Variants of a minibinder against Bradyrhizobium ribonuclease HII

The starting design is a helical, 93-residue minibinder that lays three helices and a loop against ribonuclease HII from Bradyrhizobium.

Target sequence: MTRYSLDELRQRYVVEGRPLEASVEEILRADSRGGARAILVAIEKRRFENRSEGQRLRRMLRYETLLWDQGQDAVAGIDEAGMSPLAGPVSAAAVILKPGTRIIGIDDSKKLDANSREALAIEIKEKAASWSVAFVEVEEIDTINIYWAGILAMRRAVEGLGFTPQHLLIDAKRLKDIAIPQQPIIKGDTKSASIAAASILAKVSRDALMRTLDMRYPGYGFADHKGYPVRAHYAALTRLGACAAHRRSFGPVREVLGLPPLPPWPLASERVDALSGPEA

Starting design: MSLSLTKEEIKESVEKIKELKEKVKKEKSENTEMILVYLDEVIDLIESRNYNRYGFLYGVYRELKDIGNKDALKFLEEFSKKMNKRYKREYEK

Predicted complex (target, then binder):
Amino acid sequence: MTRYSLDELRQRYVVEGRPLEASVEEILRADSRGGARAILVAIEKRRFENRSEGQRLRRMLRYETLLWDQGQDAVAGIDEAGMSPLAGPVSAAAVILKPGTRIIGIDDSKKLDANSREALAIEIKEKAASWSVAFVEVEEIDTINIYWAGILAMRRAVEGLGFTPQHLLIDAKRLKDIAIPQQPIIKGDTKSASIAAASILAKVSRDALMRTLDMRYPGYGFADHKGYPVRAHYAALTRLGACAAHRRSFGPVREVLGLPPLPPWPLASERVDALSGPEA
Amino acid sequence: MSLSLTKEEIKESVEKIKELKEKVKKEKSENTEMILVYLDEVIDLIESRNYNRYGFLYGVYRELKDIGNKDALKFLEEFSKKMNKRYKREYEK
């Protein structure tokens, strides 16, 4: 009697996910029991999903692969996080993947749940040739404005790599006054694995800092909303006023402080544009 | 008293930007797709009233300045002058 237990086969090949050997597959295909057919359907679904993920990752490595094939190994993906929040710093990350690196499930940080982002952040740091995370603090944001703060954070992330990348892949923006060849990619965190990696590191690092700020300034909900302008955050601002983590240059925070708003633009001056630029 | 645009002012501004988008689409430059993304961002900032966050709308202007689209820059400069005139009226004596 060479018949196998379907419970054992389901456990081994469906639950545990072991690769199905051709000899066992032949046995399952010859088995007339409905449970054998169900096992084969589950395995075939898994095989299709694995092929689909492989194709997705190949597409996400398209920009990197072209540069790697040209002999440019030091390709940095760059992204920032935390532009919209009423509180906390802006973060940015720069990530250089080793040529040929594949990270299953890598995607735009906003599409991932928190556990997946944190697990991927660990894998990125382990597999990357180099990575860097940098911050621009609230006082700096209030001094130079949010646009230049984002640029400064990204420059600091690039500088933090400890050497000059050969090429930059950036989500939809350009760094200013930098000689490194760069390519802005519209929706780059969905199209480039290096930018997706940077988006994850920037997000995970900022979220961790916002949890620390929640402990220091309890009652605003920073651990939950990460400083973003949600209903709970506005309610807390009304009840408690602003704390030191709040961006005093942002209109909602100024309103709570009883301060007049800042003008939406710098008042007309060519010198203001030059003074508002990133520090060299 | 507020830098907030009225519902009518938002509608007018968004309609002007939509007309600009159609002009940009017809010209079909190398930068067409990126200009359209930035113009959509301007619409979003105006409709959400997020133009009062220090540096957001200014940031879109800076990106468009680097691309060099004259019509988009003209719109944002005129919008900026309007908002700065409103600011001076409300907060400077």
């Amino acid at each position: 009697m060479t018949r196998y237990s379907l419970d054992e086969l389901r456990q081994r090949y469906v639950v545990e996910g072991r690769p199905l050997e051709a000899s066992v597959e032949e046995i399952l295909r010859a088995d007339s029991r409905g449970g054998a057919r169900a096992i084969l359907v589950a395995i075939e679904k898994r095989r299709f999903e694995n092929r689909s993920e492989g194709q997705r990752l190949r597409r996400m490595l398209r920009y990197e692969t072209l540069l790697w094939d040209q002999g440019q190994d030091a390709v940095a993906g760059i992204d920032e996080a935390g532009m919209s929040p009423l509180a906390g710093p802006v973060s940015a990350a720069a990530v250089i993947l080793k040529p040929g690196t594949r990270i299953i499930g890598i995607d735009d940080s906003k599409k991932l749940d928190a556990n997946s982002r944190e697990a991927l952040a660990i894998e990125i740091k382990e597999k990357a040739a180099s990575w860097s995370v940098a911050f621009v603090e609230v006082e700096e944001i209030d001094t130079i404005n949010i646009y230049w703060a984002g640029i400064l954070a990204m420059r600091r992330a690039v500088e933090g790599l400890g050497f000059t990348p050969q090429h930059l892949l950036i989500d939809a923006k350009r760094l200013k006054d930098i000689a490194i060849p760069q390519q802005p990619i519209i929706k780059g965190d969905t199209k480039s694995a290096s930018i997706a990696a940077a988006s994850i590191l920037a997000k995970v690092s900022r979220d961790a800092l916002m949890r620390t700020l929640d402990m220091r300034y309890p009652g605003y909900g920073f651990a939950d909303h990460k400083g973003y302008p949600v209903r709970a955050h506005y309610a807390a601002l009304t009840r408690l006023g602003a704390c030191a983590a709040h961006r005093r240059s942002f209109g909602p925070v100024r309103e709570v402080l009883g301060l007049p708003p800042l003008p939406p633009w710098p008042l007309a001056s060519e010198r203001v544009d030059a003074l508002s630029g990133p520090e060299a | 008293m507020s830098l907030s645009l009225t519902k009518e002012e938002i509608k007018e501004s968004v309609e002007k930007i939509k007309e600009l988008k159609e002009k940009v689409k017809k010209e079909k430059s190398e930068n067409t797709e990126m200009i359209l993304v930035y113009l959509d961002e301007v619409i979003d900032l105006i409709e959400s009233r997020n133009y009062n966050r220090y540096g957001f709308l200014y940031g879109v202007y800076r990106e468009l300045k680097d691309i060099g689209n004259k019509d988009a820059l003209k719109f944002l400069e005129e919008f900026s002058k309007k908002m700065n005139k409103r600011y001076k009226r409300e907060y400077e004596k």

Binder helix 2 rests on target Pro184 and Ile186. Helix 3 reaches from target Trp265 to Tyr147, Trp148 and Lys176, and the loop before it meets target Phe250 and Gly251. Helix 4 follows a proline-rich target loop from Pro260 to Trp265.

All structures are predicted, and each effect reflects a computed rating of the interface, not a measurement. Each design is made from the best one so far, called the template.

Mutating glutamate 63 to isoleucine is predicted to be deleterious. This helix 3 glutamate packs against and hydrogen bonds to target Tyr147, and forms a salt bridge with target Lys176. Isoleucine can make neither polar interaction, which may be why the variant cannot be placed reliably.

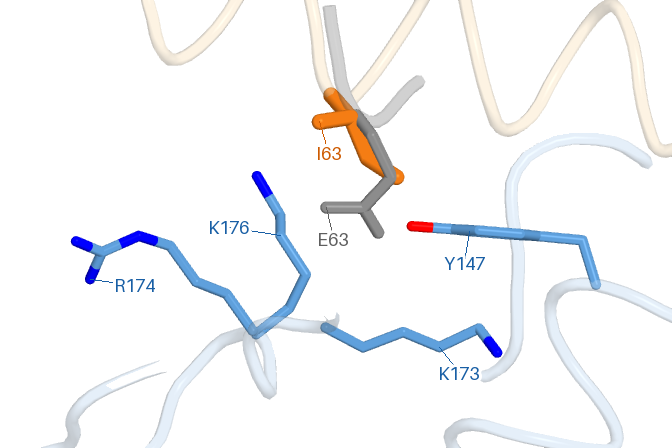
Glutamate 63 (gray) to isoleucine (orange), with target Tyr147, Lys173, Arg174 and Lys176 in blue. These views use one predicted model apiece and draw its polar contacts as dashes; the discussion ignores those that don't recur across predictions.

Combining glutamate 63 to tyrosine with tyrosine 91 to tryptophan is expected to reduce affinity sharply. The charge that pairs with target Lys176 disappears, and a bulkier ring replaces the one on helix 4 that covers target Pro260 and Pro261. The resulting arrangement is uncertain, and neither mutation's share can be separated.

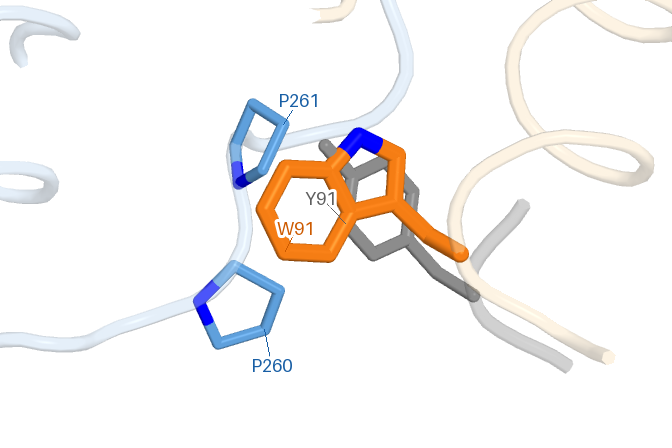
Tyrosine 91 to tryptophan, beside target Pro260 and Pro261.

Changing tyrosine 58 to methionine is expected to reduce affinity. The helix 3 tyrosine lies against target Trp265 and Pro266. A flexible chain probably matches these rings less well, although the variant's own contacts are too uncertain to read.

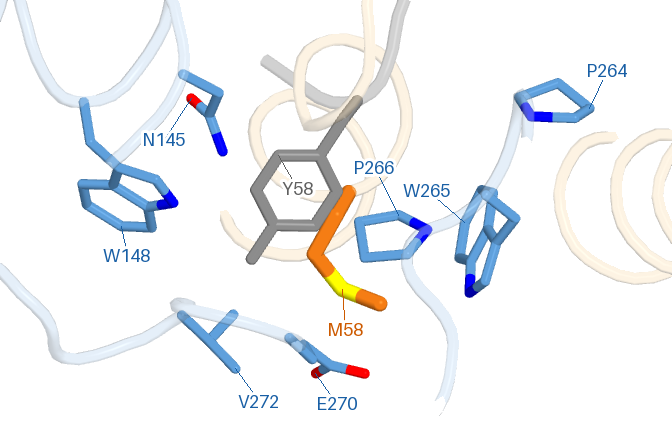
Tyrosine 58 to methionine, with target Trp148, Trp265 and Pro266.

On helix 2, methionine 34 to valine is predicted to be deleterious. Methionine reaches target Pro184 and Ile186. The shorter, branched valine may fall short of this hydrophobic patch, but no dependable placement emerges to confirm it.

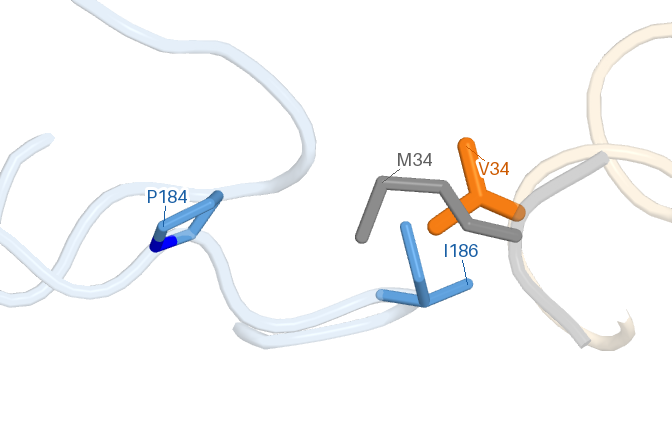
Methionine 34 to valine, near target Pro184 and Ile186.

Next door, glutamate 33 to tryptophan is also expected to reduce affinity. Glutamate leans on target Ile186, whereas the tryptophan design has no clearly defined docking. The large ring may be hard to accommodate here.

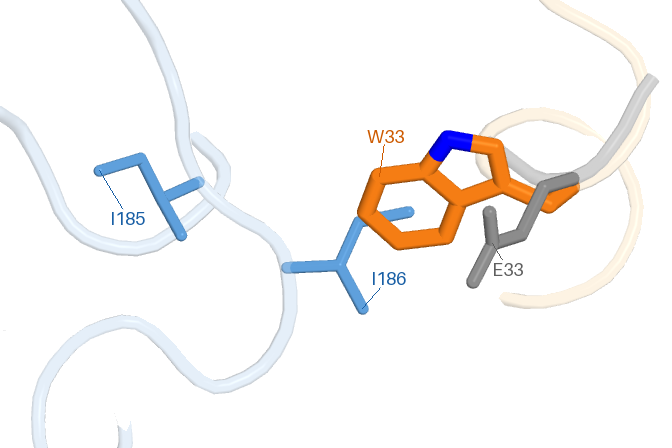
Glutamate 33 to tryptophan, laid onto the template's pose, with target Ile185 and Ile186.

Phenylalanine 56 to leucine, in helix 3, is predicted to be neutral. Leucine settles against target Ile146, which phenylalanine only grazes. Binder Arg53 gains a hydrogen bond to target Tyr234 while binder Tyr87 loses one to the backbone of target Pro261, so the changes may cancel.

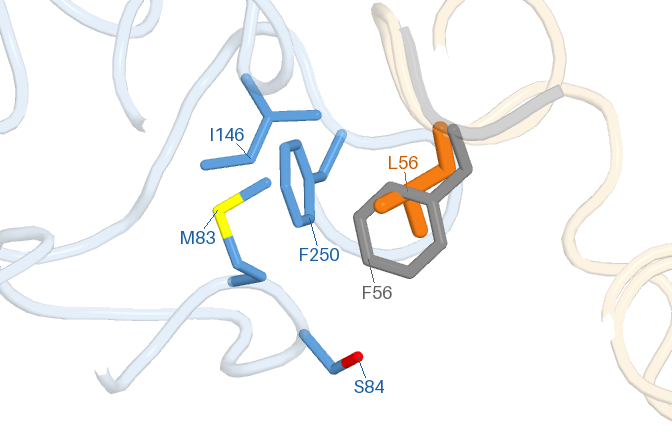
Phenylalanine 56 to leucine, among target Met83, Ser84, Ile146 and Phe250.

Mutating glycine 59 to phenylalanine is expected to leave affinity about the same. This helix 3 position goes from scarcely meeting target Tyr147 to packing against it and Ile146. The binder shifts, however, and its loop trades contacts, with Tyr51 gaining target Pro261 and Leu262 and Arg53 leaving target Phe250. The starting design remains the template.

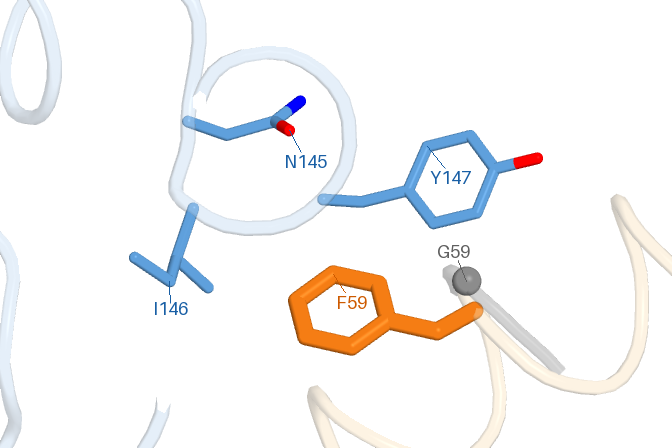
Glycine 59 to phenylalanine, with target Asn145, Ile146 and Tyr147.

In helix 4, serine 80 to asparagine is expected to enhance affinity. Both side chains sit against target Trp265, but binder Asn84 now meets target Pro264, and binder Phe56 meets target Phe250. The longer amide may help seat the helix along the proline-rich loop. This design becomes the template.

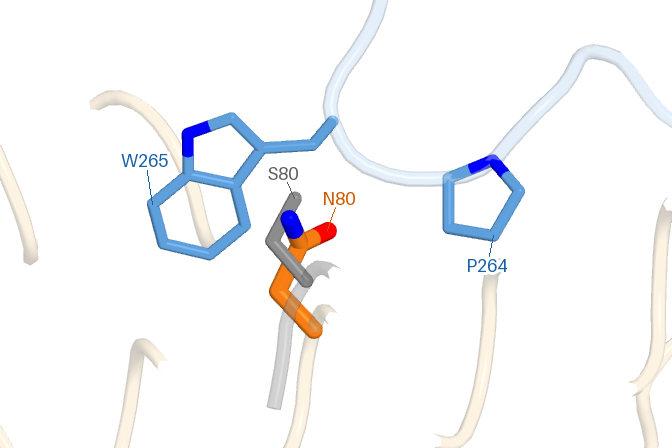
Serine 80 to asparagine, beside target Pro264 and Trp265.

Together, methionine 83 to phenylalanine and tyrosine 87 to methionine are predicted to be deleterious. On helix 4, position 83 adds target Pro263 to its contact with Pro264, but position 87 gives up target Leu262 and Pro264, and binder Tyr91 slips off target Pro261. Losing the broad tyrosine ring may outweigh the gains, though neither mutation is tested alone.

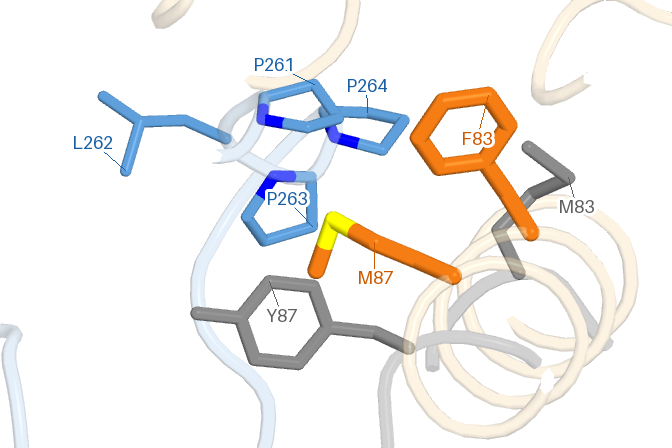
Methionine 83 to phenylalanine and tyrosine 87 to methionine, along target Pro261 to Pro264.

Tyrosine 91 to leucine is expected to reduce affinity. Tyrosine covers target Pro260 and Pro261, while leucine merely brushes Pro260. Aromatic faces stack well on proline rings, which plausibly accounts for the difference, though the earlier paired tryptophan design offers no evidence that any ring will do.

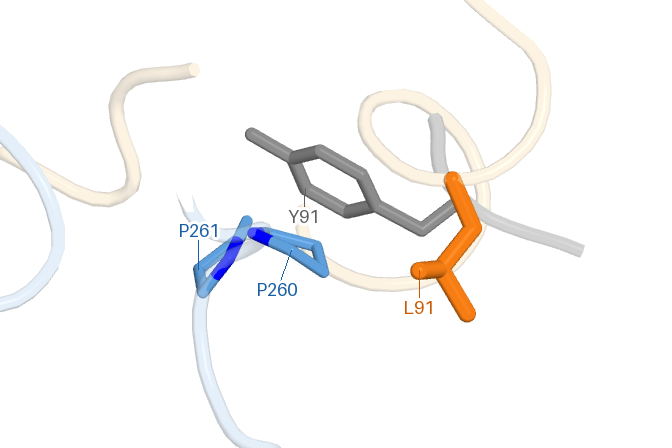
Tyrosine 91 to leucine, with target Pro260 and Pro261.

Changing tyrosine 61 to isoleucine is predicted to be strongly deleterious. This helix 3 tyrosine is among the binder residues surrounding target Trp265, and with isoleucine the binder's position becomes uncertain. That suggests the ring helps anchor the target tryptophan.

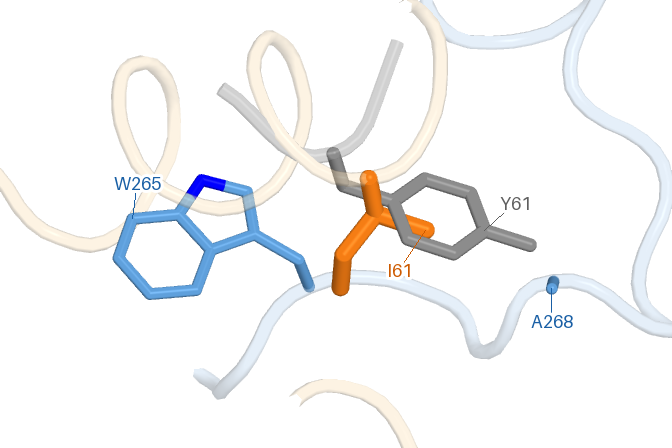
Tyrosine 61 to isoleucine, near target Trp265 and Ala268.

In the binder loop, arginine 53 to tryptophan is predicted to be neutral. Arginine hydrogen bonds to the backbone of target Ser84 and touches target Pro229 and Phe250, whereas tryptophan finds no lasting partner. The binder shifts, and new contacts, including a hydrogen bond from its Asn31 to target Arg174, may compensate. The template keeps arginine.

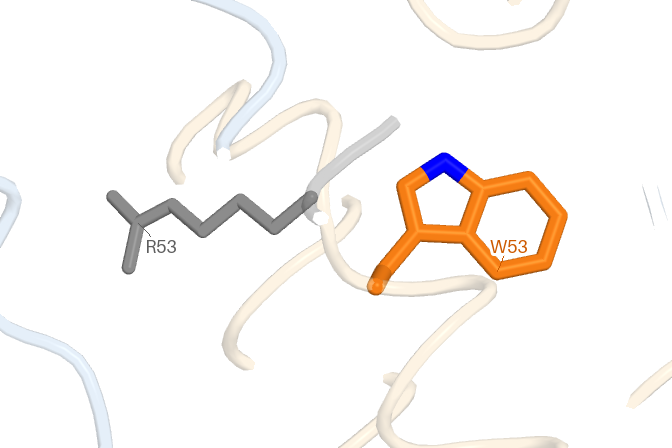
Arginine 53 to tryptophan, with the old binder laid onto the new pose.

Pairing valine 37 to tyrosine with asparagine 52 to tyrosine is expected to enhance affinity greatly. On helix 2, Tyr37 keeps valine's contact with target Ile186 and adds Ala172. In the binder loop, Asn52 hardly reaches target Gly251, but Tyr52 lies against target Pro263 and Pro264. Binder Asn84 also gains a hydrogen bond to the backbone of target Trp265. Both rings appear to cover more nonpolar surface, and neither can take sole credit. Both enter the template.

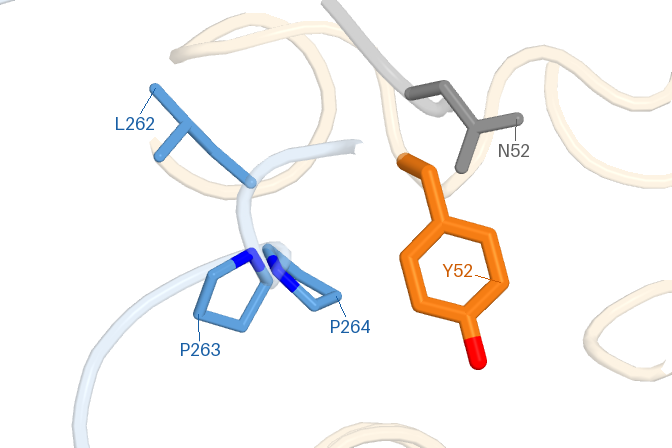
Asparagine 52 to tyrosine, with target Leu262, Pro263 and Pro264.

Glutamate 41 to lysine, on helix 2, is predicted to be beneficial. Neither residue touches the target consistently, so direct contacts do not explain the result. The effect may be indirect: binder Arg53 leaves target Ser84 and forms a salt bridge with target Glu255 and a backbone hydrogen bond with target Gly251. The lysine is carried forward.

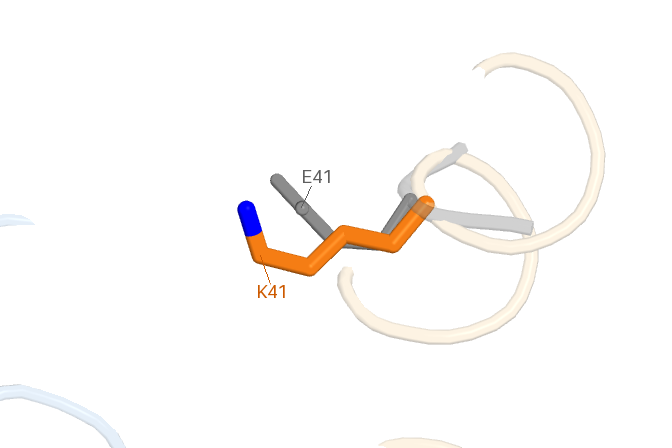
Glutamate 41 to lysine, with no target residue near enough to draw.

Mutating arginine 53 to serine is expected to reduce affinity. The links to target Gly251, Pro252 and Glu255 dwindle to a glancing contact with Gly251, probably because serine is short and uncharged. The neutral tryptophan result comes from a template without that salt bridge, so arginine's value seems to depend on context.

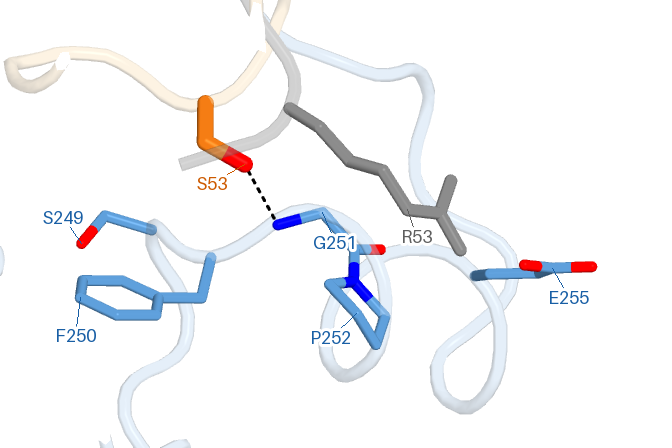
Arginine 53 to serine, with target Gly251, Pro252 and Glu255.

A design with glutamate 33 to valine and arginine 62 to valine is predicted to be deleterious. Position 33 nearly loses target Ile186, while position 62, on helix 3, still contacts target Tyr147 and Trp148. Valine's short reach and poor fit to helices could matter at either site.

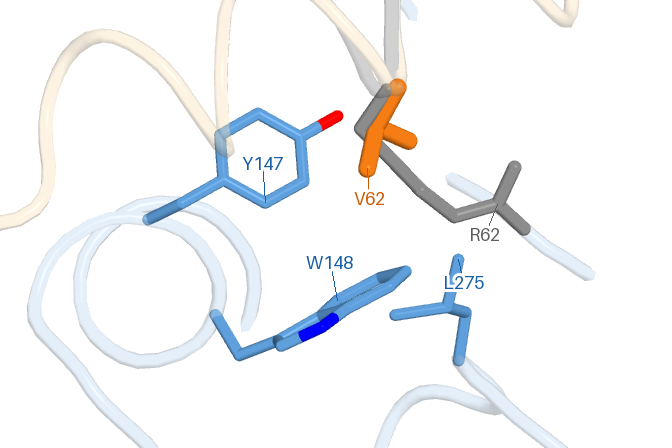
Arginine 62 to valine, with target Tyr147, Trp148 and Leu275.

The best design overall carries serine 80 to asparagine, valine 37 to tyrosine, asparagine 52 to tyrosine and glutamate 41 to lysine. Its interface is modelled with confidence, and the mutations together are expected to enhance affinity greatly over the start.

Final design: MSLSLTKEEIKESVEKIKELKEKVKKEKSENTEMILYYLDKVIDLIESRNYYRYGFLYGVYRELKDIGNKDALKFLEEFNKKMNKRYKREYEK

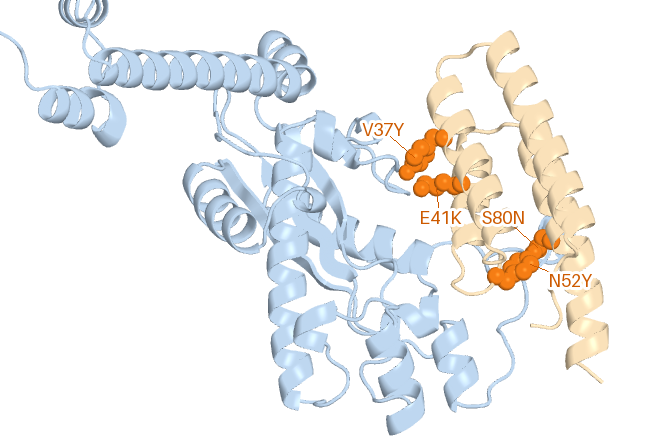
The final complex, with the target pale blue, the binder pale orange and the side chains that differ from the start as orange spheres.

The predictions favor aromatic side chains along the target's proline-rich loop and Trp265, supplied by binder Tyr52, Tyr58, Tyr61, Tyr87 and Tyr91. Binder Asn80 and Asn84 add hydrogen bonds to that tryptophan's backbone in the final model. The target patch of Ala172, Pro184 and Ile186 suits side chains with reach and nonpolar surface, such as binder Met34 and Tyr37. Matched charges complete the interface, with binder Glu63 and Asp66 facing target Lys176 and binder Arg53 facing target Glu255. Lysine is preferred to glutamate at binder position 41.

The same predictions argue against replacing binder tyrosines 58, 61 or 91 with nonaromatic side chains, removing the charge at 63, or shortening 34 or 53. Bulk alone is not favored either, since tryptophan at 33 is predicted to be deleterious and large rings at 53 and 59 bring no computed gain.